The binder covers a patch of the bacterial enzyme 6-carboxy-5,6,7,8-tetrahydropterin synthase where helices bearing charged side chains meet loops dotted with leucine, valine and glycine. It is a 122-residue nanobody, whose variable loops, CDR1 to CDR3, sit on a framework. All structures and outcomes here are model predictions, with no experiment behind them.

Target sequence: MKTSITKICTFAAAHSLPGHQGKCRELHGHTYTLEVTVKGGVHSKGPAAGMVLDFADLERLMRRAVVDRLDHSHLNEVLDVVPTVEAIAGWAFARLTAQGLQVVRVRLWESPTSYAEVTA

Starting nanobody: QVQLVESGGGSVQPGESLRLSCQASGRIDRLDSMAWYRQAPGKQRELVARIFTSGSAAYGDSAWGRFTISRDNTRNTVYLQMTSLNVEDTAVYYCNGYLFPNGPSLDDPVYWGRGTQVTVSS

A model of the two together, with the target as the first chain:
């Protein structure tokens, strides 16, 4: 049996989309909501007994690998691609997967109603 | 700069146990995590186990229930206790260390050992 867990973090950042029509071409900000889902077995003993991974550890990894890089930043200056929500989500997926976690999905909301999702 | 040296590999029969060690030249409590990976002939390298600074661990599917990662910060050593070994566990096992630098940096220090061979044969 495989179990998955999800942790959610938020950050604020600004970007521009140079090829876009309208106001998205101008610098503007979003509050992003980052959801990361990882899978694994449930530990029977040790500090993580009863868990796939301690949520505090998952949150720390999300902050160290992704959020701390992007929060309060100008995304066009810190990423080497046009920072669409799809591109940011893909970048986050790659960085978290590099930690060896079994990442099932990354979902990145750029508003309460709009998100991109990257799956394994 | 951290150097990682694995030891404890060898040849065993199915059902037996081995304990791998990874000695670090620097302080391992300054790393965000340490891990064991393995690579069998013709396969991609895969996570076996990762241990975080809190002492919590994550395990790959192949290691779940049979292997235990632990660490001793006073000896700068990470261990992998492997039990119930089978032929599919034959691989080179690599020690890994990972550190996110402070601030907005694109370069994350990643450290790899040279590997230690584990062979399980009937």
């Amino acid at each position: 049996m495989k179990t998955s867990i999800t942790k959610i973090c938020t950050f604020a950042a600004a970007h521009s989309l140079p090829g876009h029509q309208g106001k998205c071409r101008e610098l503007h900000g979003h509050t992003y909501t980052l959801e990361v889902t990882v899978k694994g077995g449930v530990h029977s003993k040790g500090p993580a007994a009863g868990m796939v991974l301690d949520f505090a550890d998952l949150e720390r990894l999300m902050r160290r690998a992704v959020v701390d890089r992007l929060d309060h930043s100008h995304l066009n200056e810190v990423l080497d691609v046009v920072p669409t929500v799809e591109a940011i989500a893909g970048w986050a997926f790659a960085r978290l997967t590099a930690q060896g976690l079994q990442v099932v999905r990354v979902r990145l909301w750029e508003s309460p109603t709009s998100y991109a999702e990257v799956t394994a | 700069q951290v150097q990682l040296v694995e030891s404890g590999g060898g040849s065993v029969q199915p059902g037996e146990s081995l304990r791998l060690s990874c000695q670090a030249s620097g302080r391992i409590d300054r790393l965000d995590s340490m891990a064991w990976y393995r690579q069998a002939p013709g396969k991609q390298r895969e996570l076996v186990a990762r241990i975080f600074t809190s002492g919590s661990a994550a395990y790959g599917d192949s290691a779940w229930g049979r292997f235990t990662i632990s660490r001793d910060n006073t000896r700068n050593t990470v261990y992998l206790q492997m039990t119930s070994l089978n032929v599919e566990d034959t691989a080179v096992y690599y020690c890994n260390g990972y550190l996110f630098p402070n601030g907005p940096s694109l370069d994350d220090p990643v450290y790899w050992g040279r590997g230690t061979q584990v062979t399980v044969s009937s």

Numbering runs sequentially along each chain rather than following an antibody scheme. Every swap is in the binder, and each mutant is built on, and compared with, the best design so far.

## Ala57Thr

Q: Binder Ala57, in CDR2, only grazes target His43. What does Ala57Thr do?

A: The swap is computed to be about neutral and is not kept. Threonine makes a hydrogen bond to target His43, but an exposed bond may be worth little more than the bonds to water it replaces.

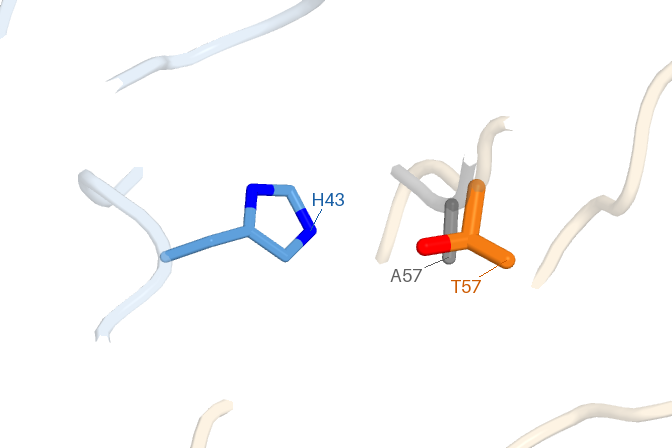
Ala57Thr beside target His43, with the old side chain in gray, the new one in orange and target residues in blue. Dashes in these pictures mark polar contacts in a single prediction; some don't hold up in repeat predictions, and the text doesn't count them.

## Thr53Ser

Q: Binder Thr53, also in CDR2, has no lasting contact with the target. How does Thr53Ser fare?

A: It is computed to be unfavorable, so threonine stays. The model cannot place this mutant reliably. Contacts offer no explanation, though threonine's branched side chain may help shape the loop.

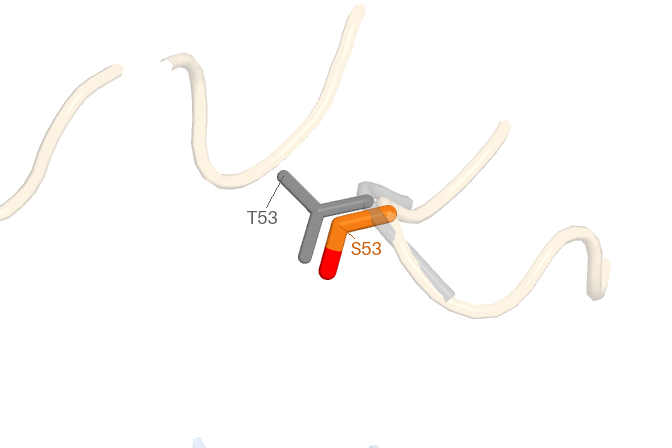
Thr53Ser, with no target residue near enough to draw.

## Ala57Thr + Tyr98Phe

Q: Binder Ala57 brushes target His43, while CDR3's Tyr98 lies against target Gln99 and hydrogen-bonds to it. What comes of Ala57Thr + Tyr98Phe?

A: The pair is computed to be unfavorable and is dropped. Its position on the target is uncertain. Since Ala57Thr alone is neutral, suspicion falls on Tyr98Phe, which keeps the ring but removes the hydrogen-bonding hydroxyl.

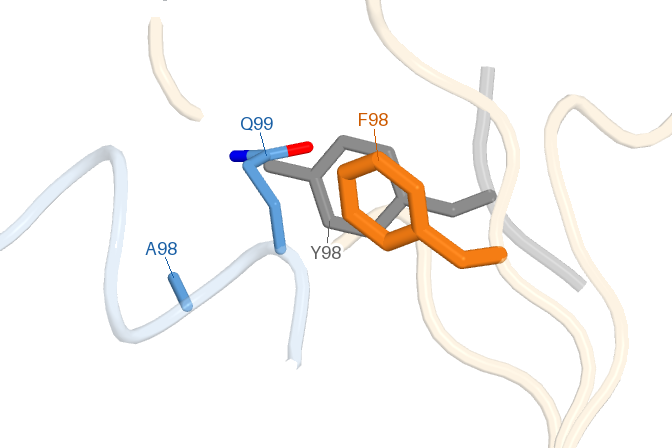
Tyr98Phe near target Ala98 and Gln99.

## Asp107Pro

Q: Binder Asp107 sits in CDR3 without consistently touching the target. What is the effect of Asp107Pro?

A: This swap is computed to be favorable and joins the best design so far. Proline makes no regular contact either, but the backbone of neighboring Leu106 gains a hydrogen bond to target Arg69. Proline restricts backbone rotation, so it may hold the loop in a shape that suits that arginine.

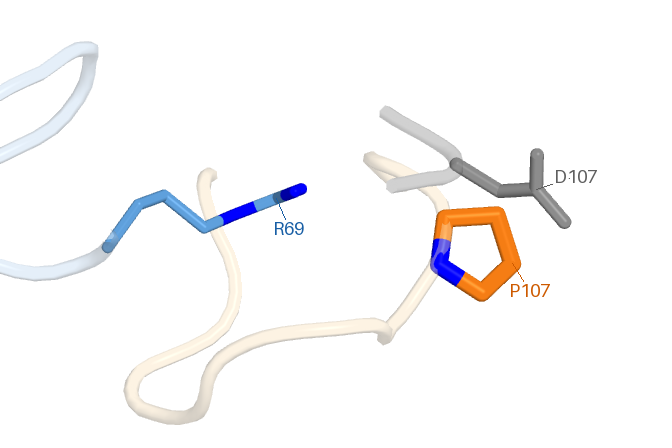
Asp107Pro and target Arg69.

## Val110Asp

Q: Further along CDR3, binder Val110 also makes no stable target contact. What happens with Val110Asp?

A: The mutant is computed to be strongly unfavorable and is discarded. No dependable binding mode emerges. The interface does not account for this; perhaps valine supports CDR3 from within the nanobody, a job that a charged side chain would do poorly.

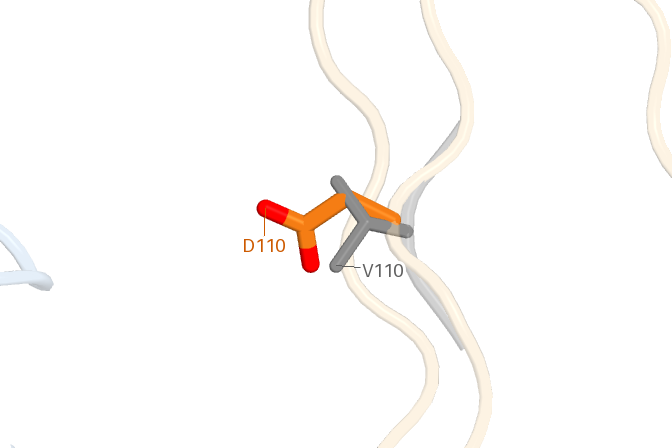
Val110Asp overlaid on the earlier design's pose, with no target residue in drawing range.

## Arg50Leu + Asn102Trp

Q: In CDR2, binder Arg50 rests against target Gln99 and hydrogen-bonds to its backbone. In CDR3, Asn102 hydrogen-bonds to target Arg64. How does Arg50Leu + Asn102Trp turn out?

A: Together they are computed to be favorable, and both carry forward. The nanobody shifts on the target. Leu50 meets target Leu61, while Trp102 lies against target Arg64 and Asp68 and hydrogen-bonds to the latter.

Elsewhere, binder Ser33 gains a hydrogen bond to target Arg64, binder Tyr98 settles against that same arginine, and binder Phe52 gains contact with target Arg60 while leaving target Leu53. Hydrogen bonds from binder Ser54 to target Asp57 and from binder Asp61 to target Gln102 disappear.

Leucine suits a nonpolar neighbor, and tryptophan offers both a broad face for arginine and a donor for aspartate. Either could help, and this mutant cannot divide the credit.

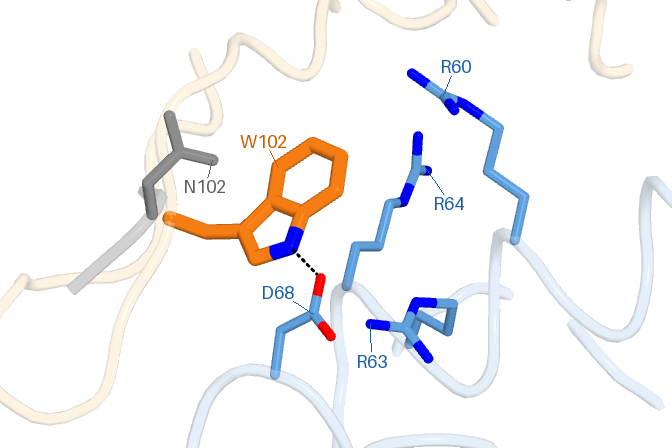
Asn102Trp among target Arg60, Arg63, Arg64 and Asp68.

## Ser56Asp + Tyr59His

Q: Within CDR2, binder Ser56 now just skims target Asp57, and Tyr59 leans on target His43. What about Ser56Asp + Tyr59His?

A: The combination is computed to be highly unfavorable, and neither swap stays. The model loses confidence in the docking. The new aspartate could repel target Asp57, and histidine offers a smaller ring than tyrosine, but the two effects are not separated.

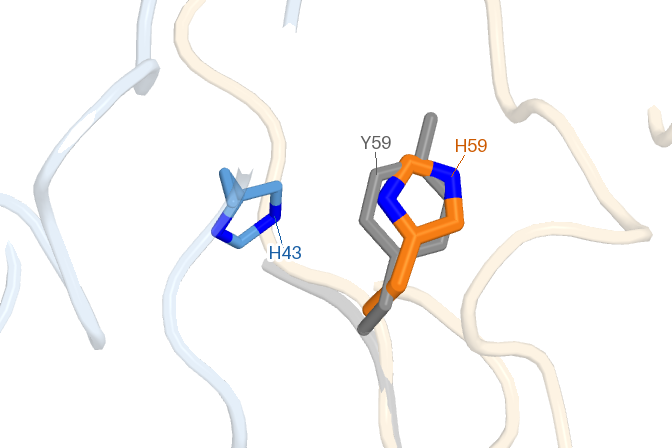
Tyr59His beside target His43, overlaid on the earlier design's pose.

## Phe52Leu

Q: Binder Phe52, in CDR2, presses against target Asp57, Arg60 and Leu61. Where does Phe52Leu lead?

A: To a result computed to be sharply unfavorable, so phenylalanine remains. The complex has no reliable arrangement. Leucine is still hydrophobic, but probably lacks the broad, flat surface needed to span this stretch of helix.

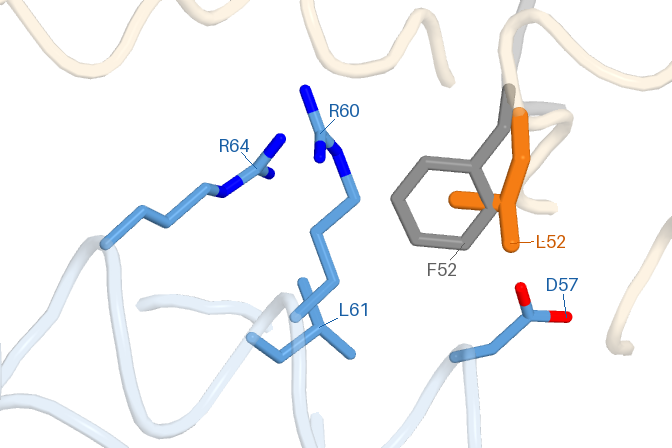
Phe52Leu set into the earlier design's pose, near target Asp57, Arg60, Leu61 and Arg64.

## Tyr98Asp

Q: Binder Tyr98 now lies along target Arg64. How does Tyr98Asp compare?

A: It is computed to be strongly unfavorable and is set aside. The model finds no convincing placement. An acid near an arginine sounds attractive, but aspartate is short and probably cannot replace tyrosine's reach or its ring.

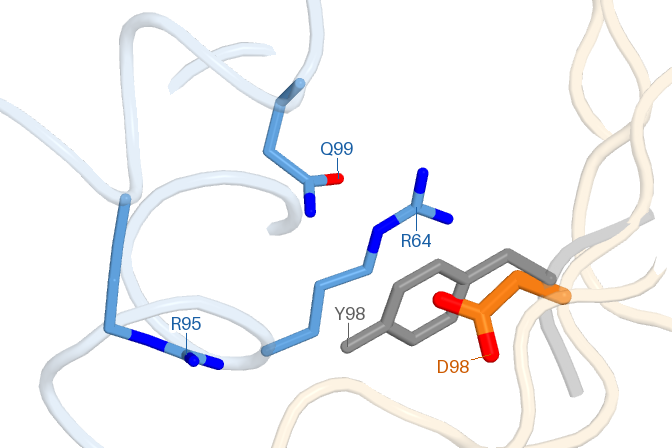
Tyr98Asp on the earlier design's pose, with target Arg64, Arg95 and Gln99.

## Ala58Ile

Q: Binder Ala58, in CDR2, makes only glancing contact with target Leu53. What does Ala58Ile bring?

A: A change computed to be favorable, which is carried forward. Isoleucine nestles against target Leu53, although binder Tyr59 loses contact with target His43. The larger side chain probably covers nonpolar surface that alanine leaves open.

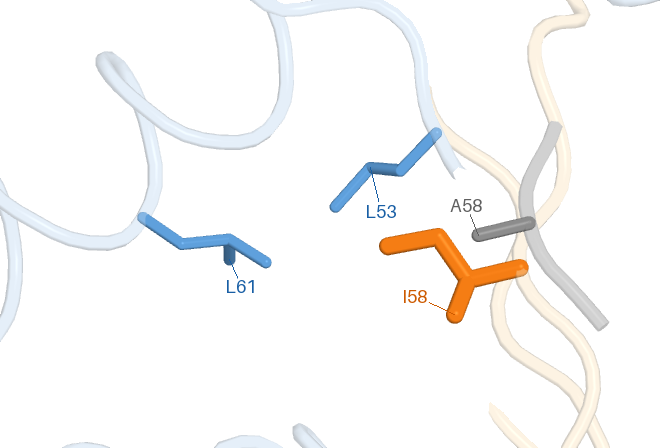
Ala58Ile with target Leu53 and Leu61.

## Leu50Arg

Q: In the best design so far, binder Leu50 only lightly touches target Arg64 and Gln99. What follows from Leu50Arg, which restores the starting residue?

A: The reversal is computed to be very unfavorable, and leucine stays. The binder's placement becomes uncertain. Arginine is accommodated in the starting design, so the likely trouble is fitting its length and charge into the shifted interface, close to target Arg64.

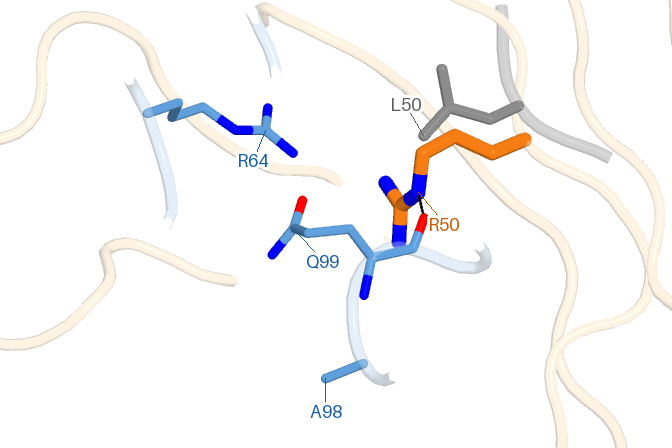
Leu50Arg near target Arg64, Ala98 and Gln99.

## Ala57Thr with Ile58

Q: Binder Ala57 now has no persistent target contact. What does Ala57Thr do in this setting?

A: Its effect is again computed to be roughly neutral, and alanine is retained. Threonine finds no lasting partner. Binder Asp61 regains its hydrogen bond to target Gln102, but that brings no clear overall benefit.

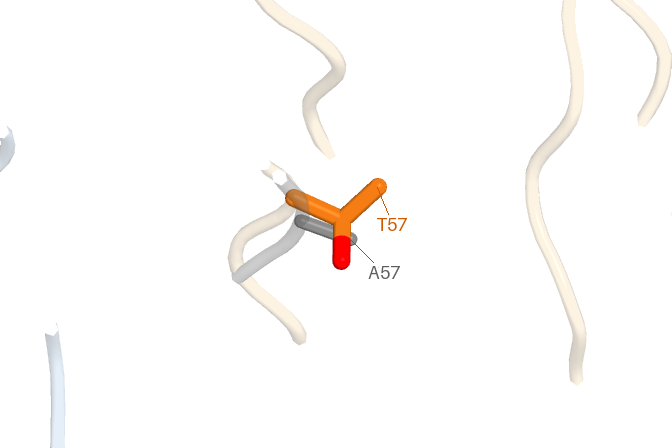
Ala57Thr, with no target residue close enough to show.

## Tyr98Ser

Q: Binder Tyr98 rests against target Arg64 and now also hydrogen-bonds to its backbone. What is the outcome of Tyr98Ser?

A: Serine is computed to be strongly unfavorable and is not adopted. The predicted docking is unreliable. Serine keeps a hydroxyl but holds it close to the binder's backbone. Taken with the phenylalanine and aspartate mutants, this suggests the site wants a hydroxyl at the end of a ring.

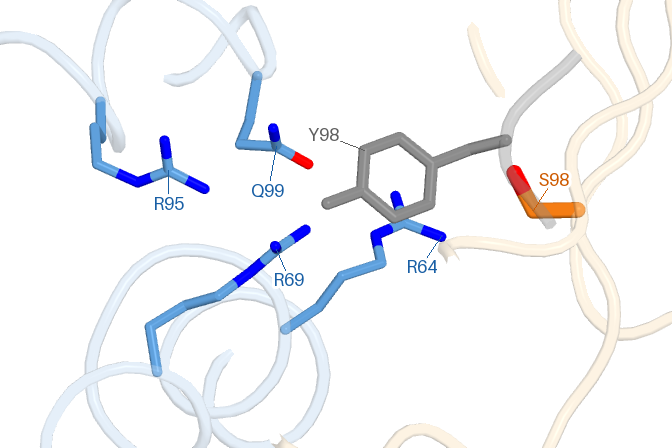
Tyr98Ser with target Arg64, Arg69, Arg95 and Gln99.

## Leu31Phe + Leu99Lys

Q: Neither binder Leu31, in CDR1, nor binder Leu99, in CDR3, regularly touches the target. How does Leu31Phe + Leu99Lys do?

A: The double swap is computed to be heavily unfavorable, so both leucines remain. The model cannot dock it with confidence, and target contacts do not explain why. Added bulk at one position or charge at the other might disturb the nanobody's own loops.

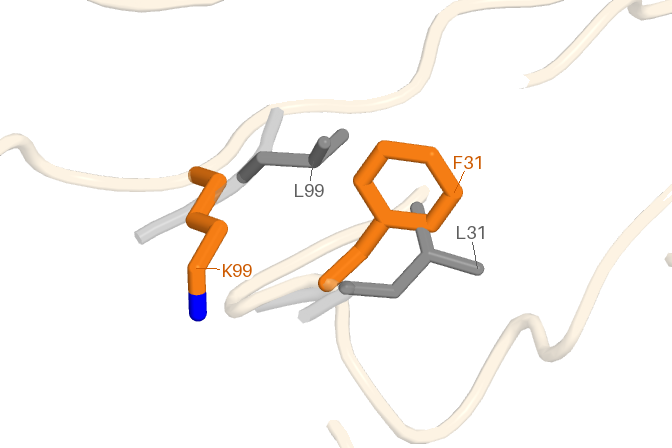
Leu31Phe + Leu99Lys overlaid on the earlier design's pose, with no target residue near enough to appear.

## Asp32Asn

Q: Binder Asp32, in CDR1, sits against target Arg60 and forms salt bridges with it and with target Arg64. What does Asp32Asn change?

A: The swap is computed to be strongly unfavorable, and aspartate stays. No trustworthy complex is predicted. Asparagine has almost the same shape but no charge, which points to the salt bridges as this position's main contribution.

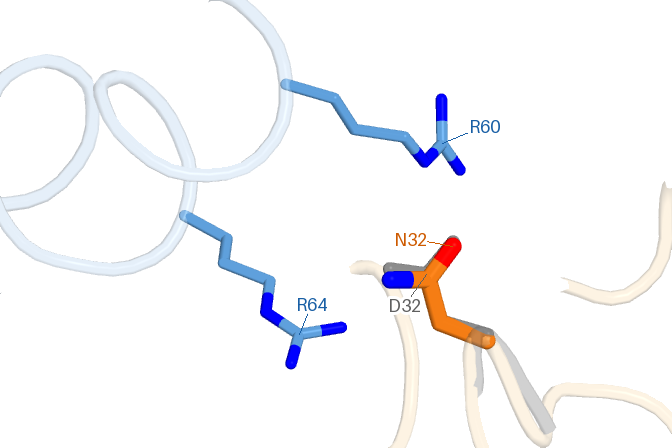
Asp32Asn placed on the earlier design's pose, beside target Arg60 and Arg64.

## Ile58Tyr

Q: Binder Ile58 is in contact with target Leu53. What happens with Ile58Tyr?

A: Tyrosine is computed to be favorable and enters the best design so far. It keeps the contact with target Leu53, adds target Leu101, and hydrogen-bonds to the backbones of target Lys39 and Gln102.

Its neighbors adjust too. The backbone of binder Ala57 hydrogen-bonds to target His43, while binder Tyr59 returns to that histidine and uses its own backbone to bond with target Gln102. Binder Ser56 loses a hydrogen bond to target Asp57. The progression from alanine through isoleucine to tyrosine suggests a roomy nonpolar site with polar backbone at its far edge.

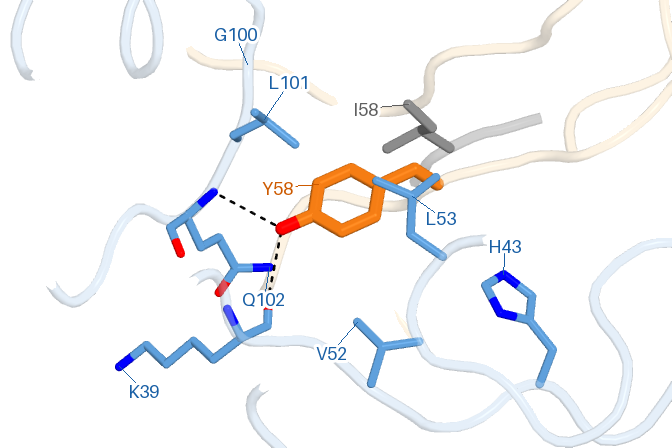
Ile58Tyr among target residues including Lys39, His43, Leu53, Leu101 and Gln102.

## Leu50Arg with Tyr58

Q: With Tyr58 in place, binder Leu50 sits against target Leu61. How does Leu50Arg fare here?

A: It is computed to be strongly unfavorable, so leucine is kept. Arginine recovers its hydrogen bond to the backbone of target Gln99. Other starting contacts return as well: binder Ser54 with target Asp57, binder Tyr98 with target Gln99, and binder Phe100 with target Arg64.

However, binder Ser33 and Trp102 lose their contacts with target Arg64, and binder Tyr59 loses its backbone bond to target Gln102. Arginine seems to pull the nanobody toward its original arrangement, at the expense of the newer contacts.

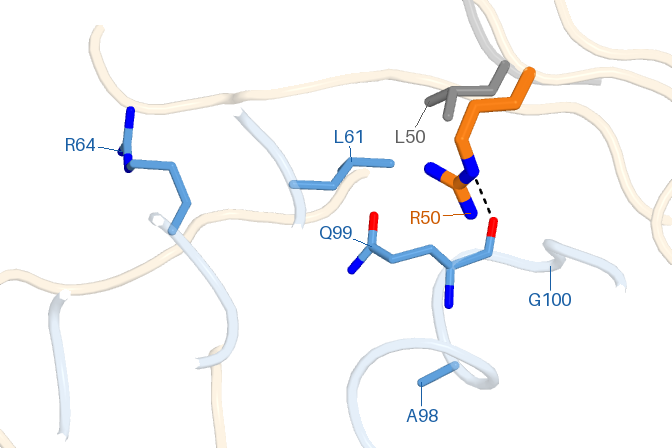
Leu50Arg with target Leu61, Arg64, Ala98, Gln99 and Gly100.

## What the target wants

The best design overall carries Arg50Leu + Ala58Tyr + Asn102Trp + Asp107Pro. It is computed to be far more favorable than the start, with a confidently predicted interface.

Its sequence: QVQLVESGGGSVQPGESLRLSCQASGRIDRLDSMAWYRQAPGKQRELVALIFTSGSAYYGDSAWGRFTISRDNTRNTVYLQMTSLNVEDTAVYYCNGYLFPWGPSLPDPVYWGRGTQVTVSS

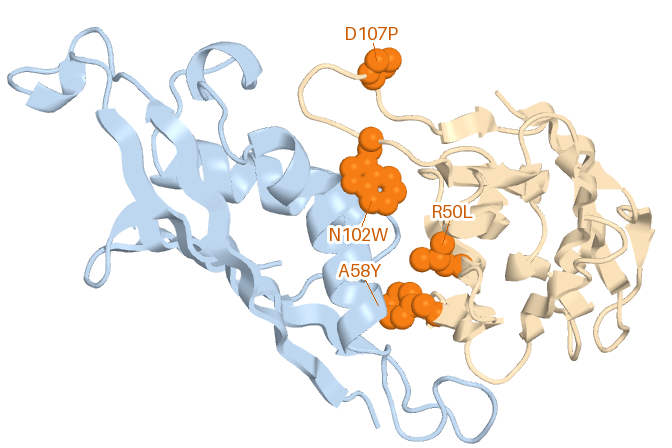
The whole final complex, with the target in pale blue, the binder in pale orange and side chains that differ from the start as orange spheres.

Along the target's helices, the predictions favor a negative charge at binder position 32, facing target Arg60 and Arg64, with aromatic side chains around it: phenylalanine at 52 and tyrosine at 98. They also favor leucine at binder position 50, against target Leu61, together with tryptophan at 102, against target Arg64 and Asp68, though tryptophan is never tried alone. Proline at binder position 107 appears to help CDR3 meet target Arg69.

By the target's loops, they favor tyrosine at binder position 58, covering target Leu53 and Leu101 while reaching backbone hydrogen-bond partners. Several other binder residues contribute modelled contacts but are never varied: Asp108 pairs with target Arg69 and Arg95, framework Asp61 pairs with target Lys2, and framework Trp64 covers target Gly41, Val42 and His43.

The predictions argue against neutralizing binder Asp32, shrinking the rings at 52 or 98, or restoring arginine at 50 in the shifted interface. Threonine at 57 offers no clear gain. They also favor caution with binder residues such as Thr53 and Val110, which make no lasting target contact yet may hold the binding loops in shape.